Target, an EthD domain-containing protein from Chaetothyriales (possibly one domain of it): MSYITMVAYPAVADAKFNLQYYTNNHMQLVTKYWTEYGLLHWRVITFDAGPDGSKPYSVASTMTWKSIEGFQKAMASKSAAELVADLENFSDQPPIFLIGHVAASG

Starting design, an 85-residue minibinder: ENEEEENKKIIKKIIYLLQILQQFVAIQEYQLEEVEAEADDDDDDDEEKEEKKKMIEKLSSAIGFVKILIEKLRKILEKVIKRNQ

The predicted pose of the binder on its target:
Amino acid sequence: MSYITMVAYPAVADAKFNLQYYTNNHMQLVTKYWTEYGLLHWRVITFDAGPDGSKPYSVASTMTWKSIEGFQKAMASKSAAELVADLENFSDQPPIFLIGHVAASG
Amino acid sequence: ENEEEENKKIIKKIIYLLQILQQFVAIQEYQLEEVEAEADDDDDDDEEKEEKKKMIEKLSSAIGFVKILIEKLRKILEKVIKRNQ
Repeated sequence: MSYITMVAYPAVADAKFNLQYYTNNHMQLVTKYWTEYGLLHWRVITFDAGPDGSKPYSVASTMTWKSIEGFQKAMASKSAAELVADLENFSDQPPIFLIGHVAASG
Repeated sequence: ENEEEENKKIIKKIIYLLQILQQFVAIQEYQLEEVEAEADDDDDDDEEKEEKKKMIEKLSSAIGFVKILIEKLRKILEKVIKRNQ
């Protein structure tokens, strides 16, 4: 069963996010390290403001895993700690993490 | 002075890393609980039981490593805060 992870970064006032580093450096390391664990693909989303003008998050990534077992291996790997340490190189805000199974697709 | 301002920057960086590492280890612990719950499944064959046992060992080791890193960062934070007082 496919497994999904999402990492979302808050759009608080004066938040700094380096999108170029995230897409060209950080996510490339993710691909390099975690393809062997069944990472199938990722997407980076830059959010628009909602109809009320608010934007609670600025950037998120989604990652699709072949299985939860692959994600568990990634979480057990030394590369996970390296990727966590890399977050400060593109974001001054801690993200939120969302994880779960695909319940349906169309 | 410049040293006091640099110490405040170090404090902010350590707090940032601790926040992220604590979320990360919580994810690892949740995954360990999932594997441990599945290891009690009587329908598993010997190969499946061995694979789950290896995953438990690997996750436990990784959790231990991250917890050591968190503890080291907390001790550094404690020392830097003490110097600013």

The site on the target comprised a helical stretch from I68 to E88, a loop from S91 to P95, and strand residues including Y3, F97 and I99. The binder's first helix ran from this loop across F71, M75 and F97 to Q72, while its second helix lay against Q72 through A76. All structures and binding outcomes were computed, and none was measured. Every mutation was made in the binder, starting from the running best.

## Design 1: K13R, E34Q

With K13R and E34Q, both in the first helix, the binder was predicted to come out ahead of the running best. Position 13 grazed the target's E88 and position 34 its Q72, both before and after. Losing an acidic group may have suited a site bearing several of its own, but the contacts did not explain the gain. Both mutations were carried forward.

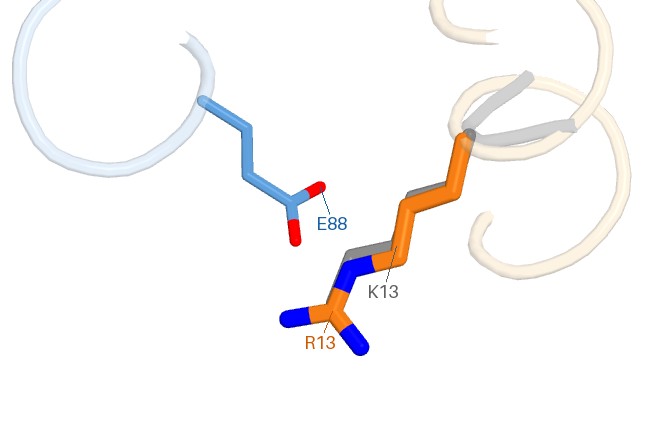
K13R beside the target's E88, with the old side chain in gray, the new one in orange and target residues in blue. In every panel, a dashed line is a polar contact in that particular model; the text follows the consensus of the predictions, so the two can differ.

## Design 2: I20Y, M55Q

For predicted binding, I20Y with M55Q was highly detrimental. I20, in the first helix, had rested on the target's L87 and P94, and M55, in the second, on its Q72 and K73. The variant could not be docked reliably. Tyrosine may have been too bulky or glutamine too polar, and both were discarded.

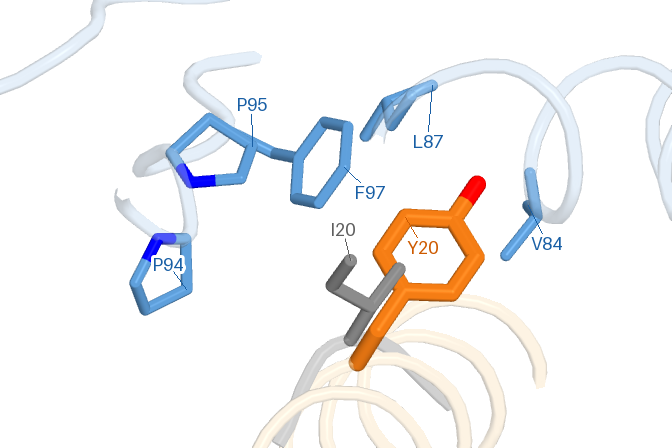
I20Y laid onto the earlier pose, near the target's V84, L87, P94, P95 and F97.

## Design 3: Y16T, I20L, I27V, M55D

For the binder carrying Y16T, I20L, I27V and M55D, modelled association was strongly disfavored relative to the running best. Besides altering positions 20 and 55, the set shrank two first-helix residues: Y16, which had covered the target's E88 and D92 to P94, and I27, which had lain on its F71, M75 and F97. No dependable pose emerged. Lost nonpolar surface was a plausible cause, though no single mutation could be blamed, and none was kept.

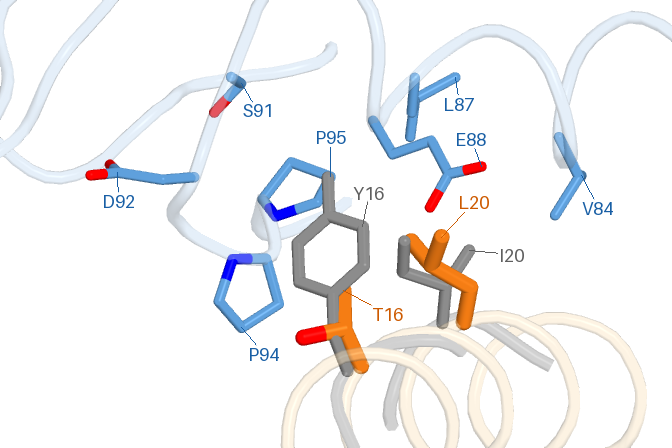
Y16T and I20L laid onto the earlier pose, near the target's V84, L87, E88 and loop residues S91, D92, P94 and P95.

## Design 4: L59F

Checked computationally, L59F looked like a downgrade. In the second helix, L59 had rested on the target's A76, and phenylalanine reached Q72 and M75 as well. Touching more residues thus brought no benefit, perhaps because the rigid ring fitted this helical surface less well. Leucine was retained.

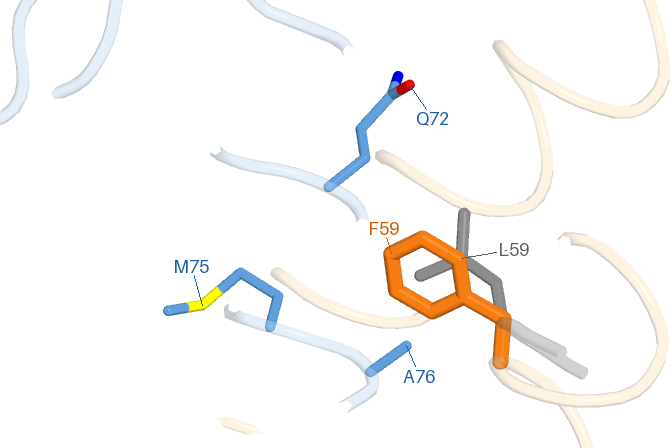
L59F against the target's Q72, M75 and A76.

## Design 5: Y16F, Q19V, I20D, Q31S

The predicted affinity of the variant with Y16F, Q19V, I20D and Q31S decreased sharply, and its placement was uncertain. In the first helix, Y16 and Q19 had both contacted the target's P94, and Q31 had hydrogen-bonded to its Y3 and Q72. Serine was probably too short to keep those bonds, and aspartate at position 20 would have put a charge against the target's nonpolar L87 and P94. The individual effects were unresolved, and the set was dropped.

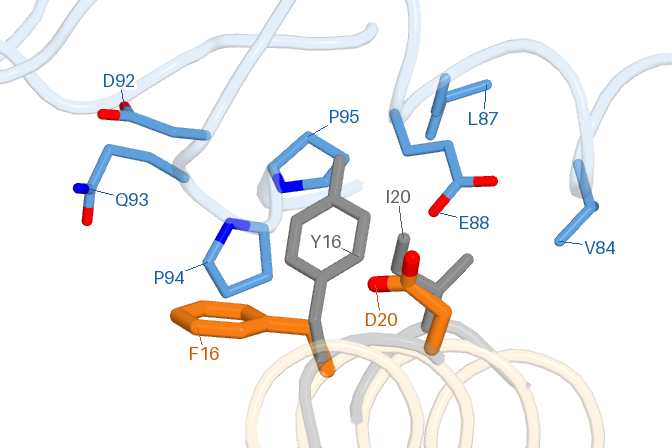
Y16F and I20D laid onto the earlier pose, near the target's V84, L87, E88 and D92 to P95.

## Design 6: I27N, A62D

Per the model, binding after I27N and A62D moved steeply downward. I27 had occupied the hydrophobic patch formed by the target's F71, M75 and F97, while A62, in the second helix, had sat against its A76. No credible complex was obtained. Burying a polar group without a bonding partner is costly, and either mutation might have incurred that cost. Neither was kept.

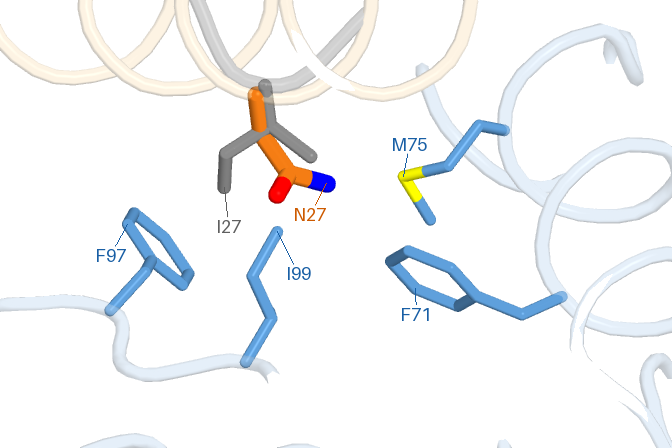
I27N laid onto the earlier pose, near the target's F71, M75, F97 and I99.

## Design 7: I27W, M55T

With I27W and M55T, the binder was predicted to fall far behind the running best, and its pose was unreliable. Tryptophan is hydrophobic but may have overfilled the space isoleucine had taken beside the target's F71, M75 and F97. Threonine may also have lacked methionine's reach toward the target's Q72 and K73. Both were set aside.

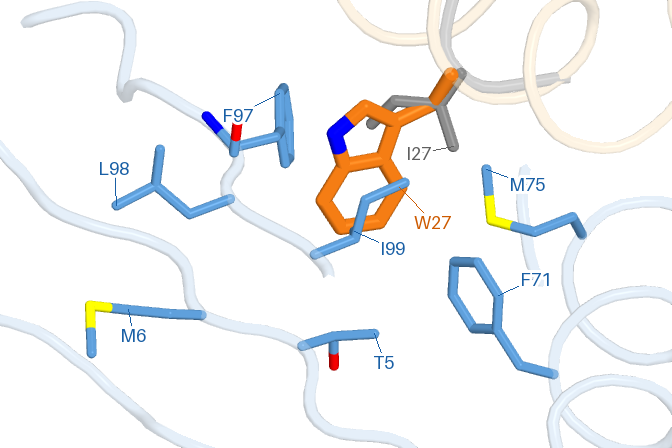
I27W among the target's T5, M6, F71, M75 and F97 to I99.

## Design 8: Y16R

As far as computed binding went, Y16R was detrimental. Tyrosine had spread over the target's E88, D92, Q93 and P94 and hydrogen-bonded to the S91 backbone, whereas arginine contacted only D92. The binder's F65 gained the target's A81, but Q19 lost P94 and I27 lost M75. Despite its acidic residues, this region seemed to prefer a flat ring to a positive charge. The mutation was rejected.

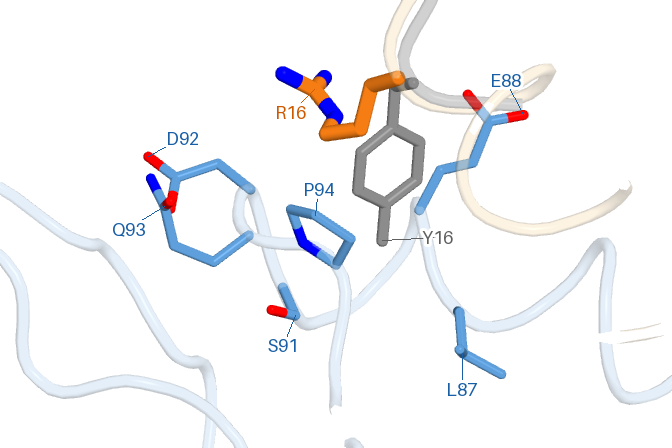
Y16R near the target's L87, E88 and S91 to P94.

## Design 9: E48R, K82A

For the binder carrying E48R and K82A, predicted association was favored over the running best. Neither second-helix position contacted the target consistently, before or after, although the binder's Y16 gained a hydrogen bond to the backbone of the target's L87. The benefit may have been indirect, through charge or helix stability. Both mutations were carried forward.

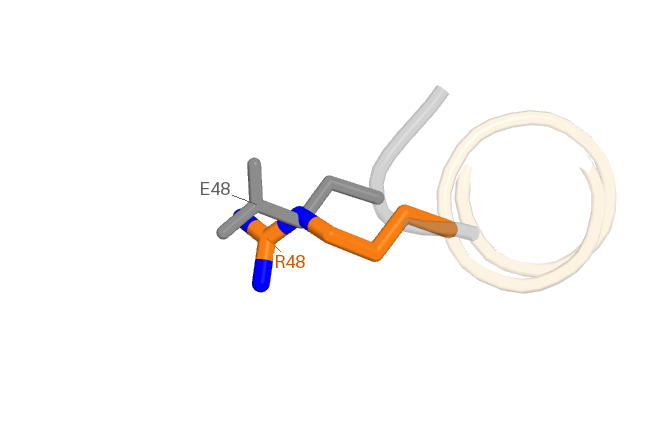
E48R, with no target residue close enough to be drawn.

## Design 10: L59V

In the calculation, L59V looked like a severe downgrade. L59 had been lying on the target's M75 and A76, and with valine no trustworthy pose was found. Valine is shorter and less suited to a helix. Together with L59F, this suggested that the position needed leucine's particular size and shape, and leucine stayed.

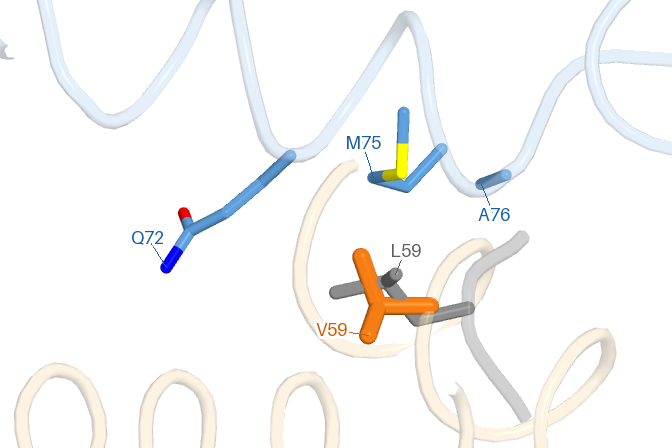
L59V near the target's Q72, M75 and A76.

## Design 11: Y16F

The predicted affinity of the Y16F variant increased. Removing the hydroxyl eliminated hydrogen bonds to the backbone of the target's L87 and S91, but the ring now packed against both while keeping E88, D92, Q93 and P94. Aromatic packing apparently mattered more than those bonds, which may not have repaid the cost of stripping water from the hydroxyl. The loss in design 5 therefore probably arose from the accompanying mutations. Y16F was carried forward.

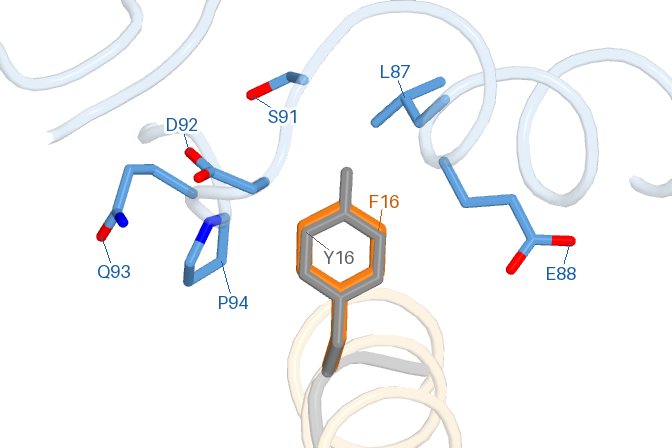
Y16F against the target's L87, E88 and S91 to P94.

## Design 12: L21V, Q28E

Modelled binding after L21V and Q28E, both in the first helix, moved far downward. L21 had packed against the target's V84, which valine only brushed. Q28 had hydrogen-bonded to the backbone of the target's M75, whereas glutamate, lacking the amide donor, merely rested on that residue. The binder's R13 gained contact with the target's E88, but L59 lost M75 and A76. Either mutation could have loosened the fit, and neither was kept.

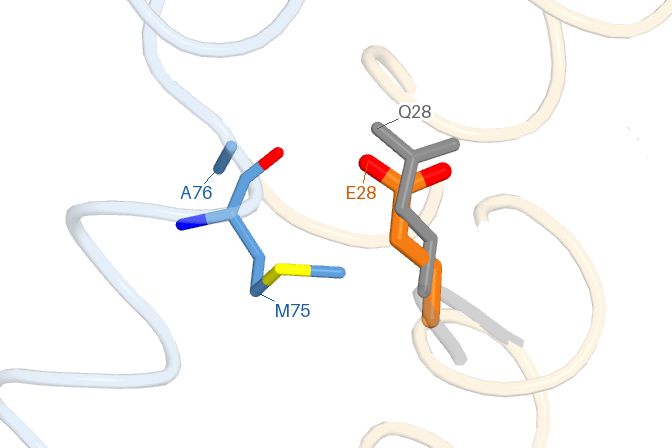
Q28E beside the target's M75 and A76.

## Design 13: F24L

With F24L, the binder was expected to come out ahead of the running best. Midway along the first helix, phenylalanine had contacted the target's M75, A80 and V84. Leucine gave up M75, kept the other two and added A81, while the binder's L17 gained the target's E88. The smaller side chain may have let the helix settle more snugly against this alanine-rich surface. F24L was carried forward.

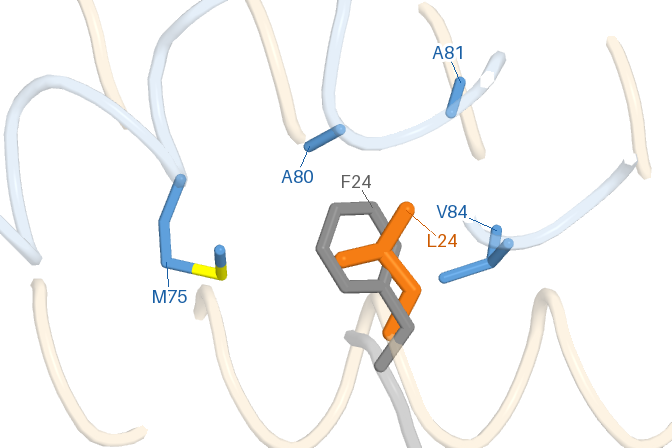
F24L near the target's M75, A80, A81 and V84.

## Design 14: F65Y

For predicted binding, F65Y was neutral. Either ring at this second-helix position made only glancing contact with the target's A81, so the hydroxyl probably had little to gain or disturb. The running best was unchanged.

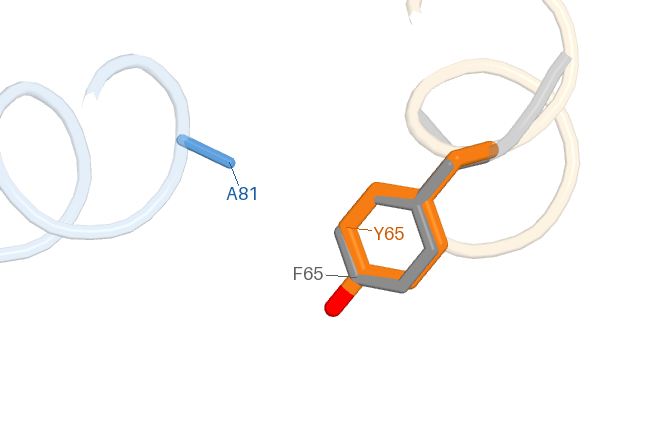
F65Y beside the target's A81.

## Design 15: M55L, F65Y

For the binder carrying M55L and F65Y, computed association was on par with the running best. Leucine kept methionine's contacts with the target's Q72 and K73, and tyrosine again only skimmed its A81. Since F65Y alone had been neutral, leucine appeared to be an equivalent nonpolar side chain at position 55. The pair was not adopted.

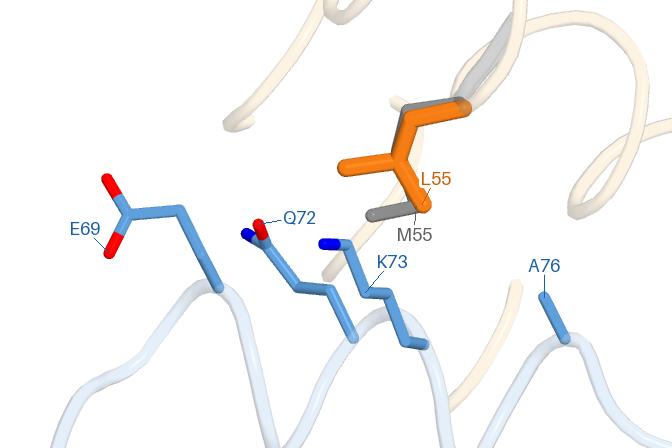
M55L near the target's E69, Q72, K73 and A76.

## Design 16: I20V, K52L, M55L, K58D

Checked by modelling, the combination of I20V, K52L, M55L and K58D looked like an upgrade. V20 kept isoleucine's contacts with the target's V84 and L87 and added P94. In the second helix, position 55 still lay on the target's Q72 and K73, position 58 still grazed its A76, and position 52 still had no consistent partner. A better fit of the compact valine was plausible, but no mutation could be credited alone. All four were carried forward.

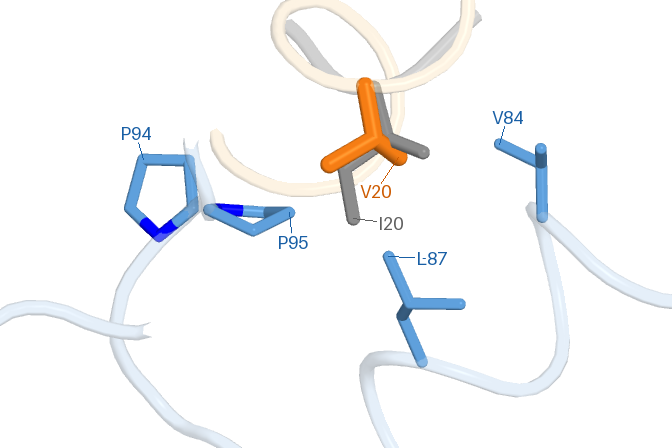
I20V near the target's V84, L87, P94 and P95.

## Design 17: F65Y, I76A

The predicted affinity of the variant with F65Y and I76A was maintained. Tyrosine now packed against the target's A81, which phenylalanine had only brushed, to no evident benefit. The binder's position 76, in the second helix, made no lasting target contact with either side chain. Neither mutation was kept.

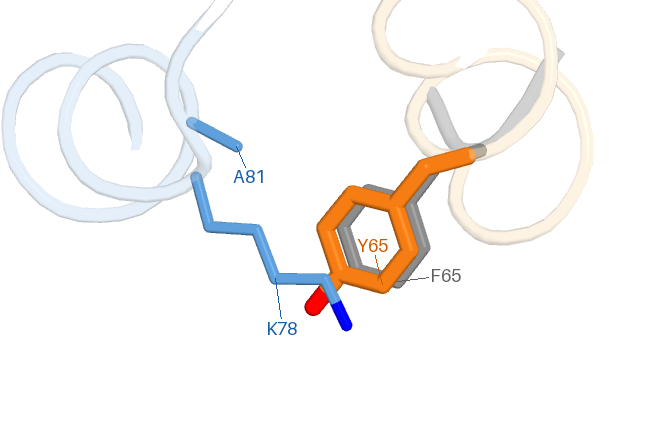
F65Y near the target's K78 and A81.

## The resulting binder

Design 16 was the best overall, with a confidently modelled interface and far better predicted binding than the start: ENEEEENKKIIKRIIFLLQVLQQLVAIQEYQLEQVEAEADDDDDDDERKEELKKLIEDLSSAIGFVKILIEKLRKILEKVIARNQ

It carried K13R, Y16F, I20V, F24L, E34Q, E48R, K52L, M55L, K58D and K82A. In this complex, R13 and R48 formed salt bridges with the target's E88 and E69, respectively, although neither bridge had been evident when the arginine was introduced.

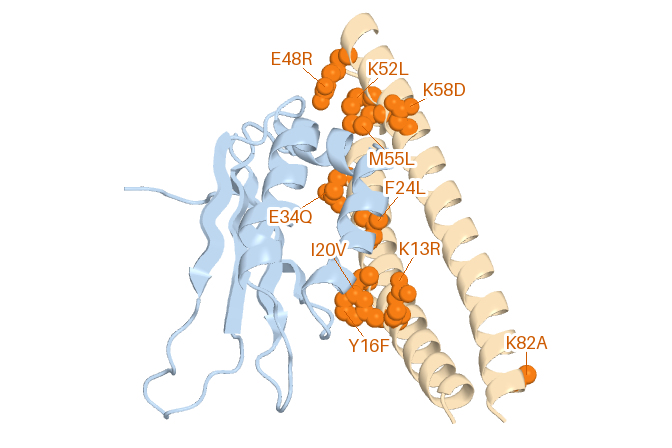
The final complex, with the target in pale blue, the binder in pale orange and side chains differing from the start as orange spheres.

## What the predictions favored

The predictions favored a closely fitted nonpolar face on the binder's first helix. This meant phenylalanine at 16 over the target's loop, a compact branched residue at 20 against its V84, L87 and P94, leucine at 24 on its A80, A81 and V84, and isoleucine at 27 on its F71, M75 and F97. Alongside, glutamines at 23, 28 and 31 supplied hydrogen bonds to the target's P95 backbone, its M75 backbone, and its Y3 and Q72, respectively. On the second helix, the preferred arrangement had methionine or leucine at 55, leucine at 59 and alanine at 62, covering the target's Q72, K73, M75 and A76. Position 65 accepted phenylalanine or tyrosine.

The clearest changes to avoid, each tested alone, were arginine at 16 and phenylalanine or valine at 59. Bulky or polar residues at 20 and 27, polar residues at 55 and 62, and replacement of Q28 or Q31 also appeared unfavorable, though only in combinations. Overall, the predictions favored side chains matched in shape to the target's nonpolar patches, with arginines toward its acidic edges, over simply adding bulk or contacts.